# Mutating an antibody against an inositol monophosphatase family protein

The surface this antibody covered was mostly helical, a patch where aromatic and aliphatic side chains lay among charged and polar ones. It belonged to an inositol monophosphatase family protein from Enterobacteriaceae, possibly a single domain of it.

Target sequence: EALQARYRLACELAKAGAELAFEYYQQREALTVDHKGDDLQDVVSVADKRVEAFVKQRIQSAIPEDGFLGEESGARLSDARVLWVVDPIDGTSCFLNGLHTWCLSLAIVADGEPVIGVVYDPNHRELFHALRG

Starting antibody Fv: VH: DVQLQESGPSLVKPSQTLSLTCSVTGDVESIEEWSWIRKFPGNRLEYMGYVDDDDDPSYNPSLKSRISITRDTSKNQYYLDLNSVTTEDTATYYCANDLLEYWGQGTLVTVSA VL: DIVLTQSPATLSVTPGNSVSLSCRASQSSLFQFHWYQQKSHESPRLLIKYTDVRSSGIPSRFSGSGSGTDFTLSINSVETEDFGMYFCQQNLGLLFTFGGGTKLEIK

Co-folded model of the target and the binder:
């Protein structure tokens, strides 16, 4: 029951976070038409940080007792029994080059054991998910 | 918790460089972006830019030719340099952390002959 | 650039009454939308982050809502300490932008 609630939230956040990352991906296209490669690196860095912050905030709002570990920052609710692990843009090279094969990756670890894995690909609008058991 | 404090001159002459310092105390290690914002007379706020923990800056395009934001991690300070100022750069200048959650008290800088 | 348009510019209210402040964005913010309070001689204070999440230490009489391009800050039972300027802010774009502000003043 509590694990199922986290599972539903994980799926929702993976989609919402990836859709936010997709907005930055689209901004990348406008920059490549008119701008230099340095601005493209800024978009990737911004996307990573903003998606991570958004997902982290939603988890803390919904389940304040759960911990969080991100690619860009460590929010350390350190000894929490349940830990969320997020990679906002898995496949950064594809993201940079305007290719479609990148995604948001999210995992939940309970008592040191991975129990949920979620991946959302916003270009193909595909959600991949698994729940232990 | 993070505390930020701006310091620097309150008066700068046109065509000179405005240089400000932001000193940071508290949970400094939680900050990944060090931002500058200014508020003009008439309550208009303008985001100026940031420098991150890789020393990579990102600047407001309207200021890009004359702004520099840098930091000194050994002192927990970061800096704003704005070149070639005019009276239109008169404003209260603030430093702030990532996503502008914590702000300094602000420092009024007047650009006048 | 994402333009934020706040209305009204000035809002007069008797303490104890409730108010709503409006901010309209030139494009969807995908929840990247925040509200700040600035009282006289103080720096901005973050009230609401991500459209509807109260920042730490903010009284429950403040709430945020909105979607798409239309966002609202609500203050239930305004207290005398609430008078001042209110700004909306977005960080979806690479350049953060602010609204022009709403002054909340005593009627």
């Amino acid at each position: 029951e509590a694990l199922q609630a986290r599972y539903r939230l994980a799926c929702e956040l993976a989609k919402a976070g990836a859709e936010l990352a997709f907005e930055y991906y689209q901004q990348r296209e406008a920059l490549t038409v008119d701008h230099k490669g340095d601005d493209l690196q800024d978009v990737v860095s911004v996307a990573d940080k903003r998606v991570e912050a958004f997902v982290k905030q939603r988890i803390q709002s919904a389940i304040p007792e759960d911990g969080f570990l991100g690619e860009e920052s460590g929010a350390r609710l350190s000894d929490a029994r349940v830990l969320w692990v997020v990679d906002p843009i898995d496949g950064t090279s594809c993201f940079l080059n305007g290719l479609h094969t990148w995604c948001l990756s999210l995992a939940i670890v309970a008592d040191g054991e991975p129990v949920i894995g979620v991946v959302y690909d916003p270009n193909h609008r595909e959600l991949f998910h698994a729940l232990r058991g | 918790d993070v505390q930020l404090q701006e310091s620097g001159p309150s008066l700068v002459k046109p065509s000179q460089t405005l240089s400000l310092t932001c000193s940071v105390t508290g949970d400094v290690e939680s900050i990944e972006e060090w931002s500058w914002i200014r508020k003009f007379p008439g309550n208009r706020l303008e985001y100026m830019g940031y420098v991150d923990d890789d020393d990579d800056p990102s600047y407001n395009p309207s200021l890009k030719s004359r702004i520099s934001i840098t930091r000194d991690t050994s002192k927990n300070q970061y800096y704003l340099d704005l070149n070639s100022v005019t009276t239109e750069d008169t404003a209260t200048y603030y430093c702030a952390n990532d996503l502008l959650e914590y702000w300094g008290q602000g420092t009024l800088v007047t650009v006048s002959a | 650039d994402i333009v934020l348009t706040q209305s009204p510019a000035t809002l007069s209210v008797t303490p104890g009454n409730s108010v709503s402040l409006s901010c309209r964005a030139s494009q969807s913010s995908l929840f990247q939308f925040h509200w700040y309070q600035q009282k006289s001689h103080e720096s901005p204070r973050l009230l609401i982050k991500y459209t509807d999440v109260r920042s730490s230490g903010i009284p429950s009489r403040f709430s945020g809502s909105g979607s798409g391009t239309d966002f609202t800050l609500s203050i239930n039972s305004v207290e005398t300490e609430d008078f001042g300027m209110y700004f909306c802010q977005q960080n979806l774009g690479l350049l953060f932008t602010f609204g022009g502000g709403t002054k909340l003043e005593i009627k």

Every structure and outcome here came from computational prediction, with no experiment to confirm it. Each candidate was built on the best design so far, called the reference, and compared with it. Numbering runs sequentially along each chain, and antibody residues are labelled heavy or light.

## Light D52K and light F96V

We began with light D52, which formed a salt bridge from CDR-L2 to target R58, and light F96, which rested against target R50 from CDR-L3. They became lysine and valine.

The candidate ranked far worse, and no reliable binding pose emerged. Lysine could have repelled the arginine, and valine offered much less surface than a ring, but we could not separate these effects.

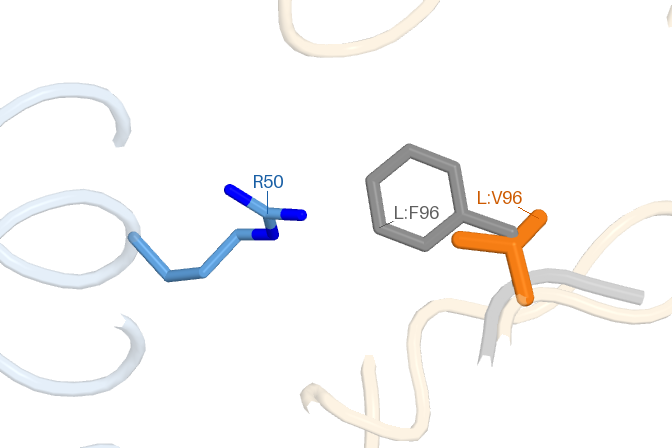
Light F96V beside target R50, with the old side chain gray, the new one orange and the target blue. The close-ups each come from a single predicted structure, whose polar contacts are dashed; only those that persist from model to model count as bonds in the text.

## Heavy E33Q and heavy L99F

On the heavy chain, E33 paired with target K49, while L99 in CDR-H3 only grazed target A53. The mutations neutralized the first and enlarged the second.

Predicted binding was greatly reduced, and the antibody could not be placed with confidence. Losing the charge pair was a plausible cause, as was crowding by the phenylalanine.

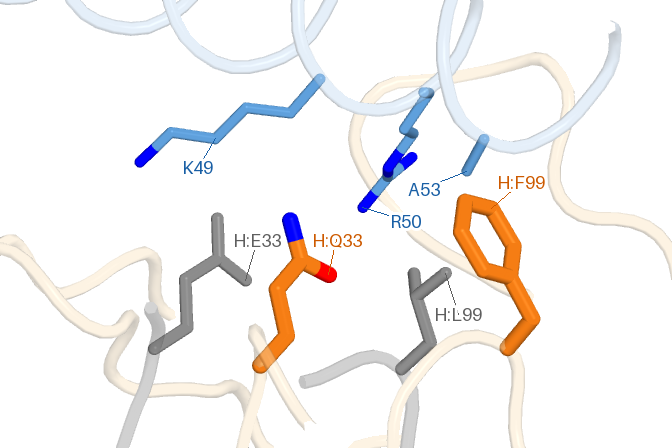
Heavy E33Q and heavy L99F with target K49, R50 and A53.

## Heavy L99D and light D52Y

Here heavy L99, at the fringe of target A53, became aspartate, and light D52, the partner of target R58, became tyrosine.

This pair ranked far worse and gave no trustworthy pose. Light D52 had now lost its charge in two poor candidates, suggesting that the salt bridge mattered, though another mutation came along each time.

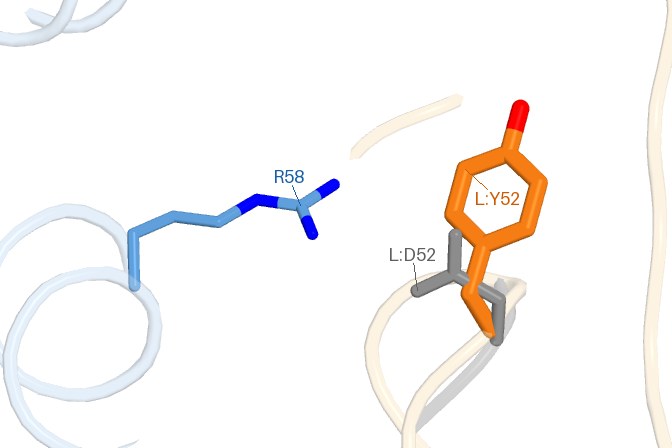
Light D52Y near target R58, laid onto the earlier design's pose.

## Light V53L and light L94F

Light V53 in CDR-L2 lay against target Q57, and light L94 in CDR-L3 covered target V43 and V46. Both grew while staying hydrophobic.

Predicted binding improved, and this candidate became the reference, carrying both mutations forward. Light L53 reached beyond target Q57 to R58 and S61, while light F94 kept both valines. The larger side chains probably buried more surface, although neither could claim the gain alone.

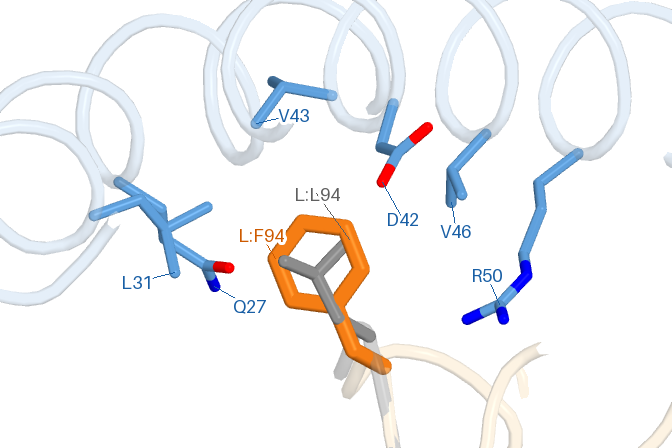
Light L94F among target residues including V43, V46 and R50.

## Light L30I and light G93L

In CDR-L1, light L30 leaned on target L20 and E23. Light G93 made a backbone hydrogen bond to target R50. We now had isoleucine and leucine in their places.

The result ranked worse. Light I30 held no steady contact, and light L93 met target Q27 and L31 in a shifted pose. Heavy E33 gained a salt bridge to target R50, but light N91 lost its backbone bond there and light L92 left target Y24. Perhaps the loop needed glycine's small size and flexibility.

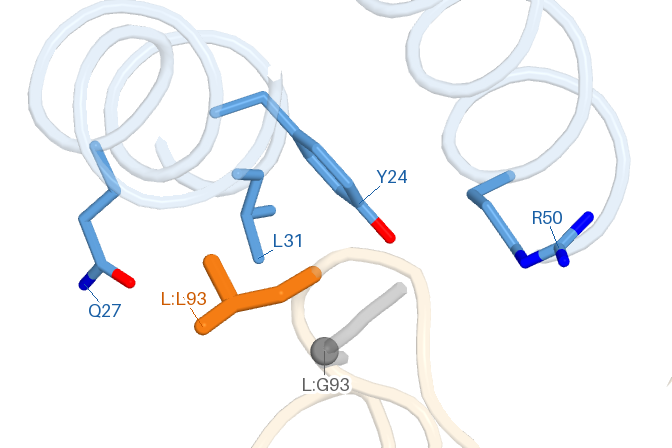
Light G93L with target Y24, Q27, L31 and R50.

## Light F31P and light Q32L

Further along CDR-L1, light F31 touched target F54 and light Q32 touched target L20. They became proline and leucine.

Predicted binding was essentially unchanged, so the reference stayed. The proline contacted target L20 and F54, and the leucine contacted target L20 and R50, while framework residue light K49 stopped packing against target Q57. This stretch apparently tolerated other nonpolar shapes.

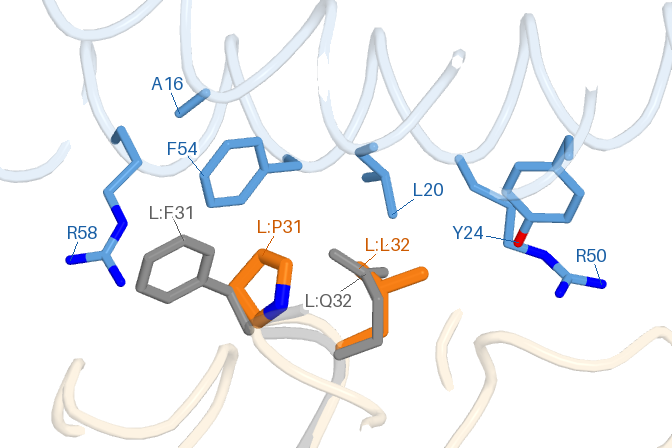
Light F31P and light Q32L near target L20, R50 and F54.

## Light Y50Q and light N91D

Light Y50 spread across target A53, F54 and Q57, with a backbone hydrogen bond to R58. Light N91 had a backbone bond to target R50. This candidate substituted glutamine and aspartate.

It ranked worse than the reference. The glutamine added hydrogen bonds to target Q57 and R58 but gave up A53, and the aspartate kept the backbone bond without forming a salt bridge. Light L92 and G93 lost their bonds to target R50, as did light K49 to target Q57. The new polar contacts seemingly could not repay those losses.

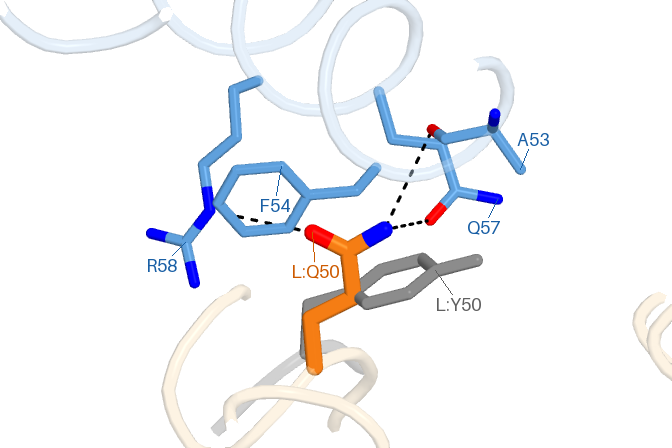
Light Y50Q with target A53, F54, Q57 and R58.

## Light L53E and light L92F

Next, glutamate replaced light L53, which lay along target Q57, R58 and S61. Phenylalanine replaced light L92, which packed against target E23 and Y24 and made backbone bonds to Y24 and R50.

The ranking hardly moved, and neither mutation was kept. Light E53 formed a salt bridge with target R58 and a hydrogen bond with S61. Light F92 extended to target L20, Q27 and L31, but the backbone bond to R50 disappeared. Further polar contacts appeared elsewhere, so gains and losses may have cancelled.

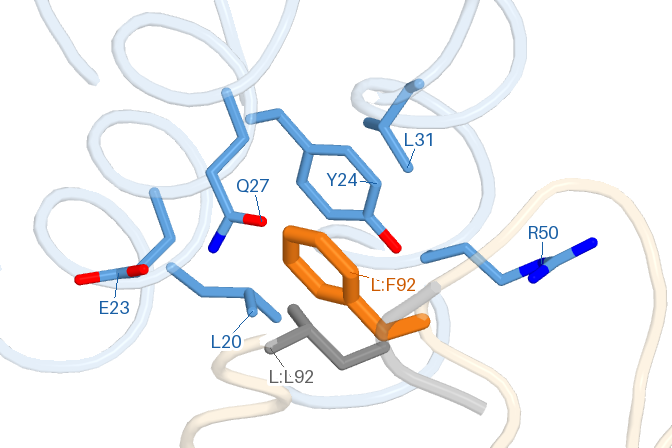
Light L92F surrounded by target L20, E23, Y24, Q27, L31 and R50.

## Light Y50L and light N91E

We returned to light Y50, over target A53, F54 and Q57, and light N91, bonded to target R50. This time they became leucine and glutamate.

Predicted binding was reduced. The pose shifted, and both light E91 and heavy E33 formed salt bridges with target R50, yet light L92 lost its hold on target Y24 and R50. The leucine at light 50 missed target A53. Pairing charges with R50 seemed a poor exchange for the original packing and backbone bonds.

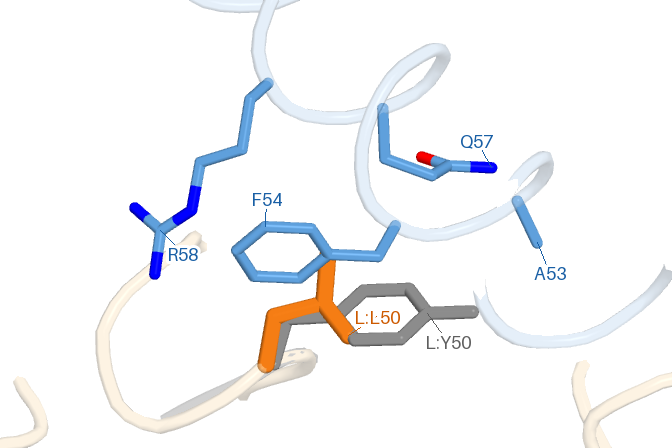
Light Y50L against target A53, F54, Q57 and R58.

## Light Y50S and light F96W

Now one ring vanished and another grew. Light Y50, covering target A53, F54 and Q57, became serine, and light F96, against target R50, became tryptophan.

The candidate ranked far worse, with no dependable pose. Serine could hardly have covered the same surface, which fitted the earlier tyrosine replacements, but the bulky tryptophan might also have interfered.

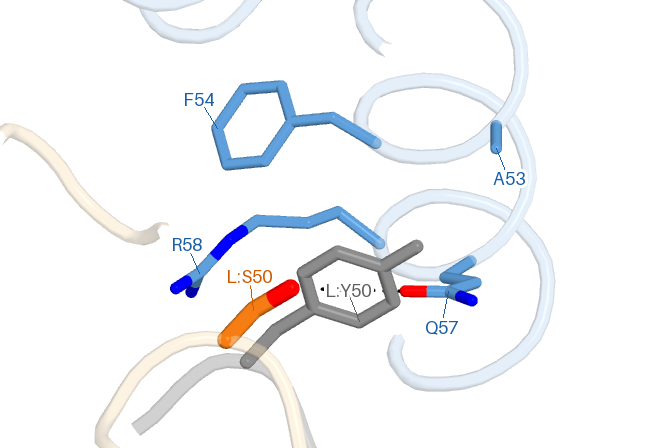
Light Y50S beside target A53, F54, Q57 and R58.

## Light L30M and light L92Q

Two neighbouring contacts changed together: light L30, on target L20 and E23, became methionine, and light L92, on target E23 and Y24, became glutamine.

Predicted binding was reduced. Methionine traded target L20 for E19, and glutamine exchanged the leucine's packing and backbone bonds for a hydrogen bond to target Q27. Light Q32 picked up target Y24 and R50, but that probably did not make up for the lost hydrophobic cover.

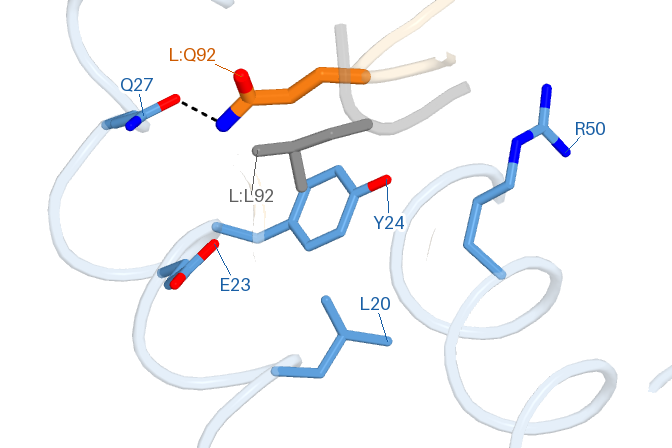
Light L92Q near target E23, Y24, Q27 and R50.

## Light L30V and light L53E

Light L30, on target L20 and E23, was shortened to valine, while light L53, along target Q57, R58 and S61, again became glutamate.

This combination ranked far worse, and its placement was uncertain. The same glutamate had been tolerated alongside light L92F, so suspicion fell on the valine, perhaps too short to reach target L20. However, the phenylalanine could have masked a cost in that earlier candidate.

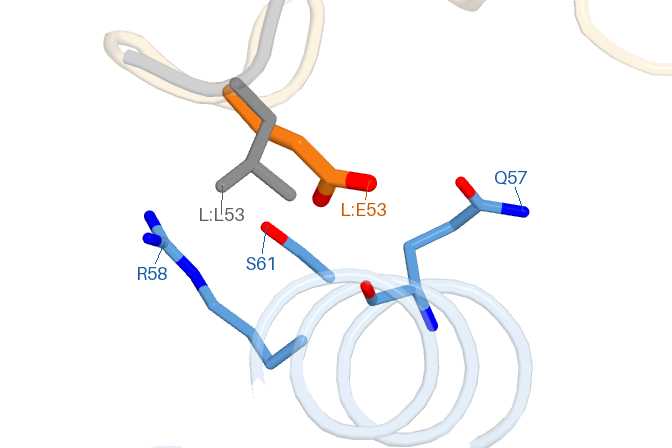
Light L53E near target Q57, R58 and S61, laid onto the earlier design's pose.

## Light D52E and light L92I

Both mutations here preserved chemical class. Light D52, paired with target R58, lengthened to glutamate, and light L92, packed and backbone-bonded at target Y24, became isoleucine.

Predicted binding fell sharply. The salt bridge survived, as did packing on target E23 and Y24. However, light I92 made neither backbone bond, to target Y24 or R50, and light K49 and L53 no longer packed against target Q57. Geometry may have mattered as much as charge, although the contacts did not fully explain so large a drop.

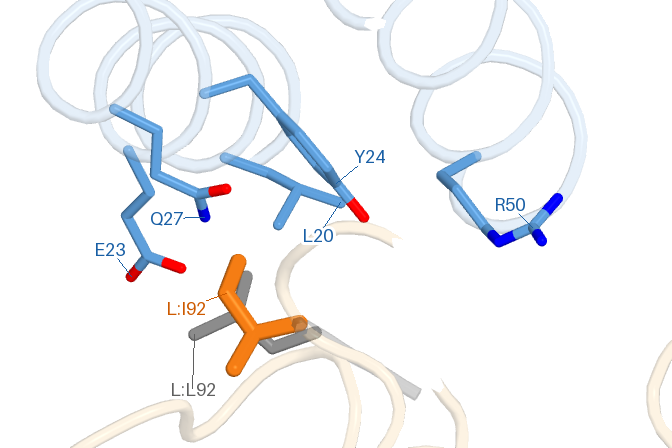
Light L92I with target L20, E23, Y24, Q27 and R50.

## Light S29I and light F33L

Neither light S29 nor light F33, both in CDR-L1, had a steady contact with the target. They became isoleucine and leucine.

The candidate ranked better and took over as the reference, with both mutations retained. The new residues also stayed off the target, but light F94 gained contact with target Y24. An indirect adjustment of the loops was possible, though the contacts did not establish the cause.

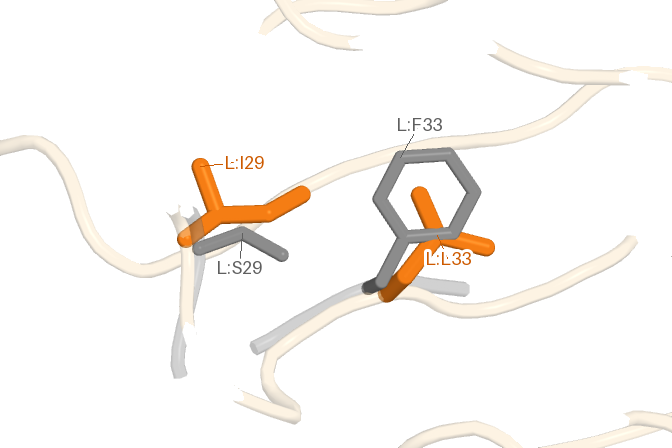
Light S29I and light F33L, with no target residue close enough to be drawn.

## Heavy L99R and light F96Q

In this reference, heavy L99 touched target Q57, and light F96 still lay against target R50. They became arginine and glutamine.

The pair ranked worse, leaving the reference in place. The antibody adopted a different pose, with heavy R99 bridging to target E19 and E23 and light Q96 making no steady contact. Losing the ring may have loosened the original arrangement while the arginine favored another.

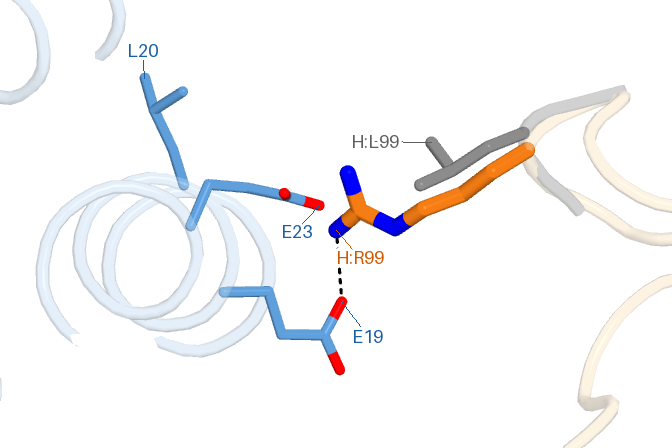
Heavy L99R near target E19, L20 and E23, with the old binder laid onto the new pose.

## The resulting design

The best design carried light S29I, F33L, V53L and L94F. It ranked far better than the start, and its interface was predicted with moderate confidence.

Final antibody Fv: VH: DVQLQESGPSLVKPSQTLSLTCSVTGDVESIEEWSWIRKFPGNRLEYMGYVDDDDDPSYNPSLKSRISITRDTSKNQYYLDLNSVTTEDTATYYCANDLLEYWGQGTLVTVSA VL: DIVLTQSPATLSVTPGNSVSLSCRASQSILFQLHWYQQKSHESPRLLIKYTDLRSSGIPSRFSGSGSGTDFTLSINSVETEDFGMYFCQQNLGFLFTFGGGTKLEIK

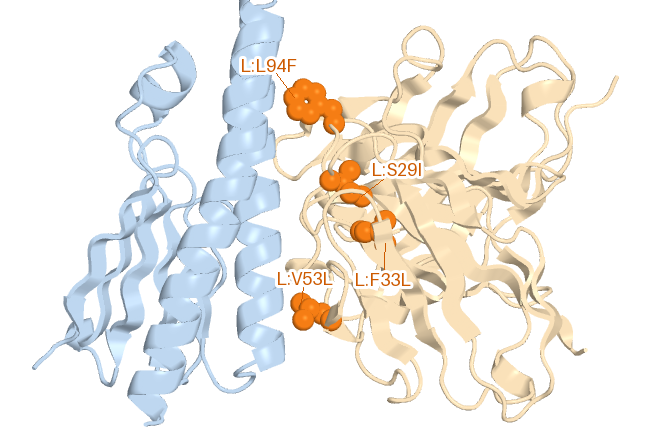
The final complex, with the target pale blue, the antibody pale orange and the side chains that differ from the start as orange spheres.

## What this target wanted

The predictions favored an interface carried mainly by the light chain, with nonpolar cover over the target's helices. That meant leucine at light 30 on target L20 and E23, tyrosine at light 50 on target F54 and Q57, and phenylalanine at light 96 on target R50. They also favored light L53 and F94 together, the latter over target Y24, V43 and V46, and light I29 and L33 together, away from the interface.

The preferred polar contacts were backbone bonds from light N91, L92 and G93 to target R50, and from light L92 to target Y24. Acids met the basic residues, with light D52 at target R58, and heavy E33 and D52 at target K49.

The changes to avoid were removing those acids, replacing the rings at light 50 and 96, reshaping light L30, or disturbing the CDR-L3 backbone. New salt bridges did not by themselves bring better predicted binding. Because every mutation came with a partner, each of these preferences remained an inference.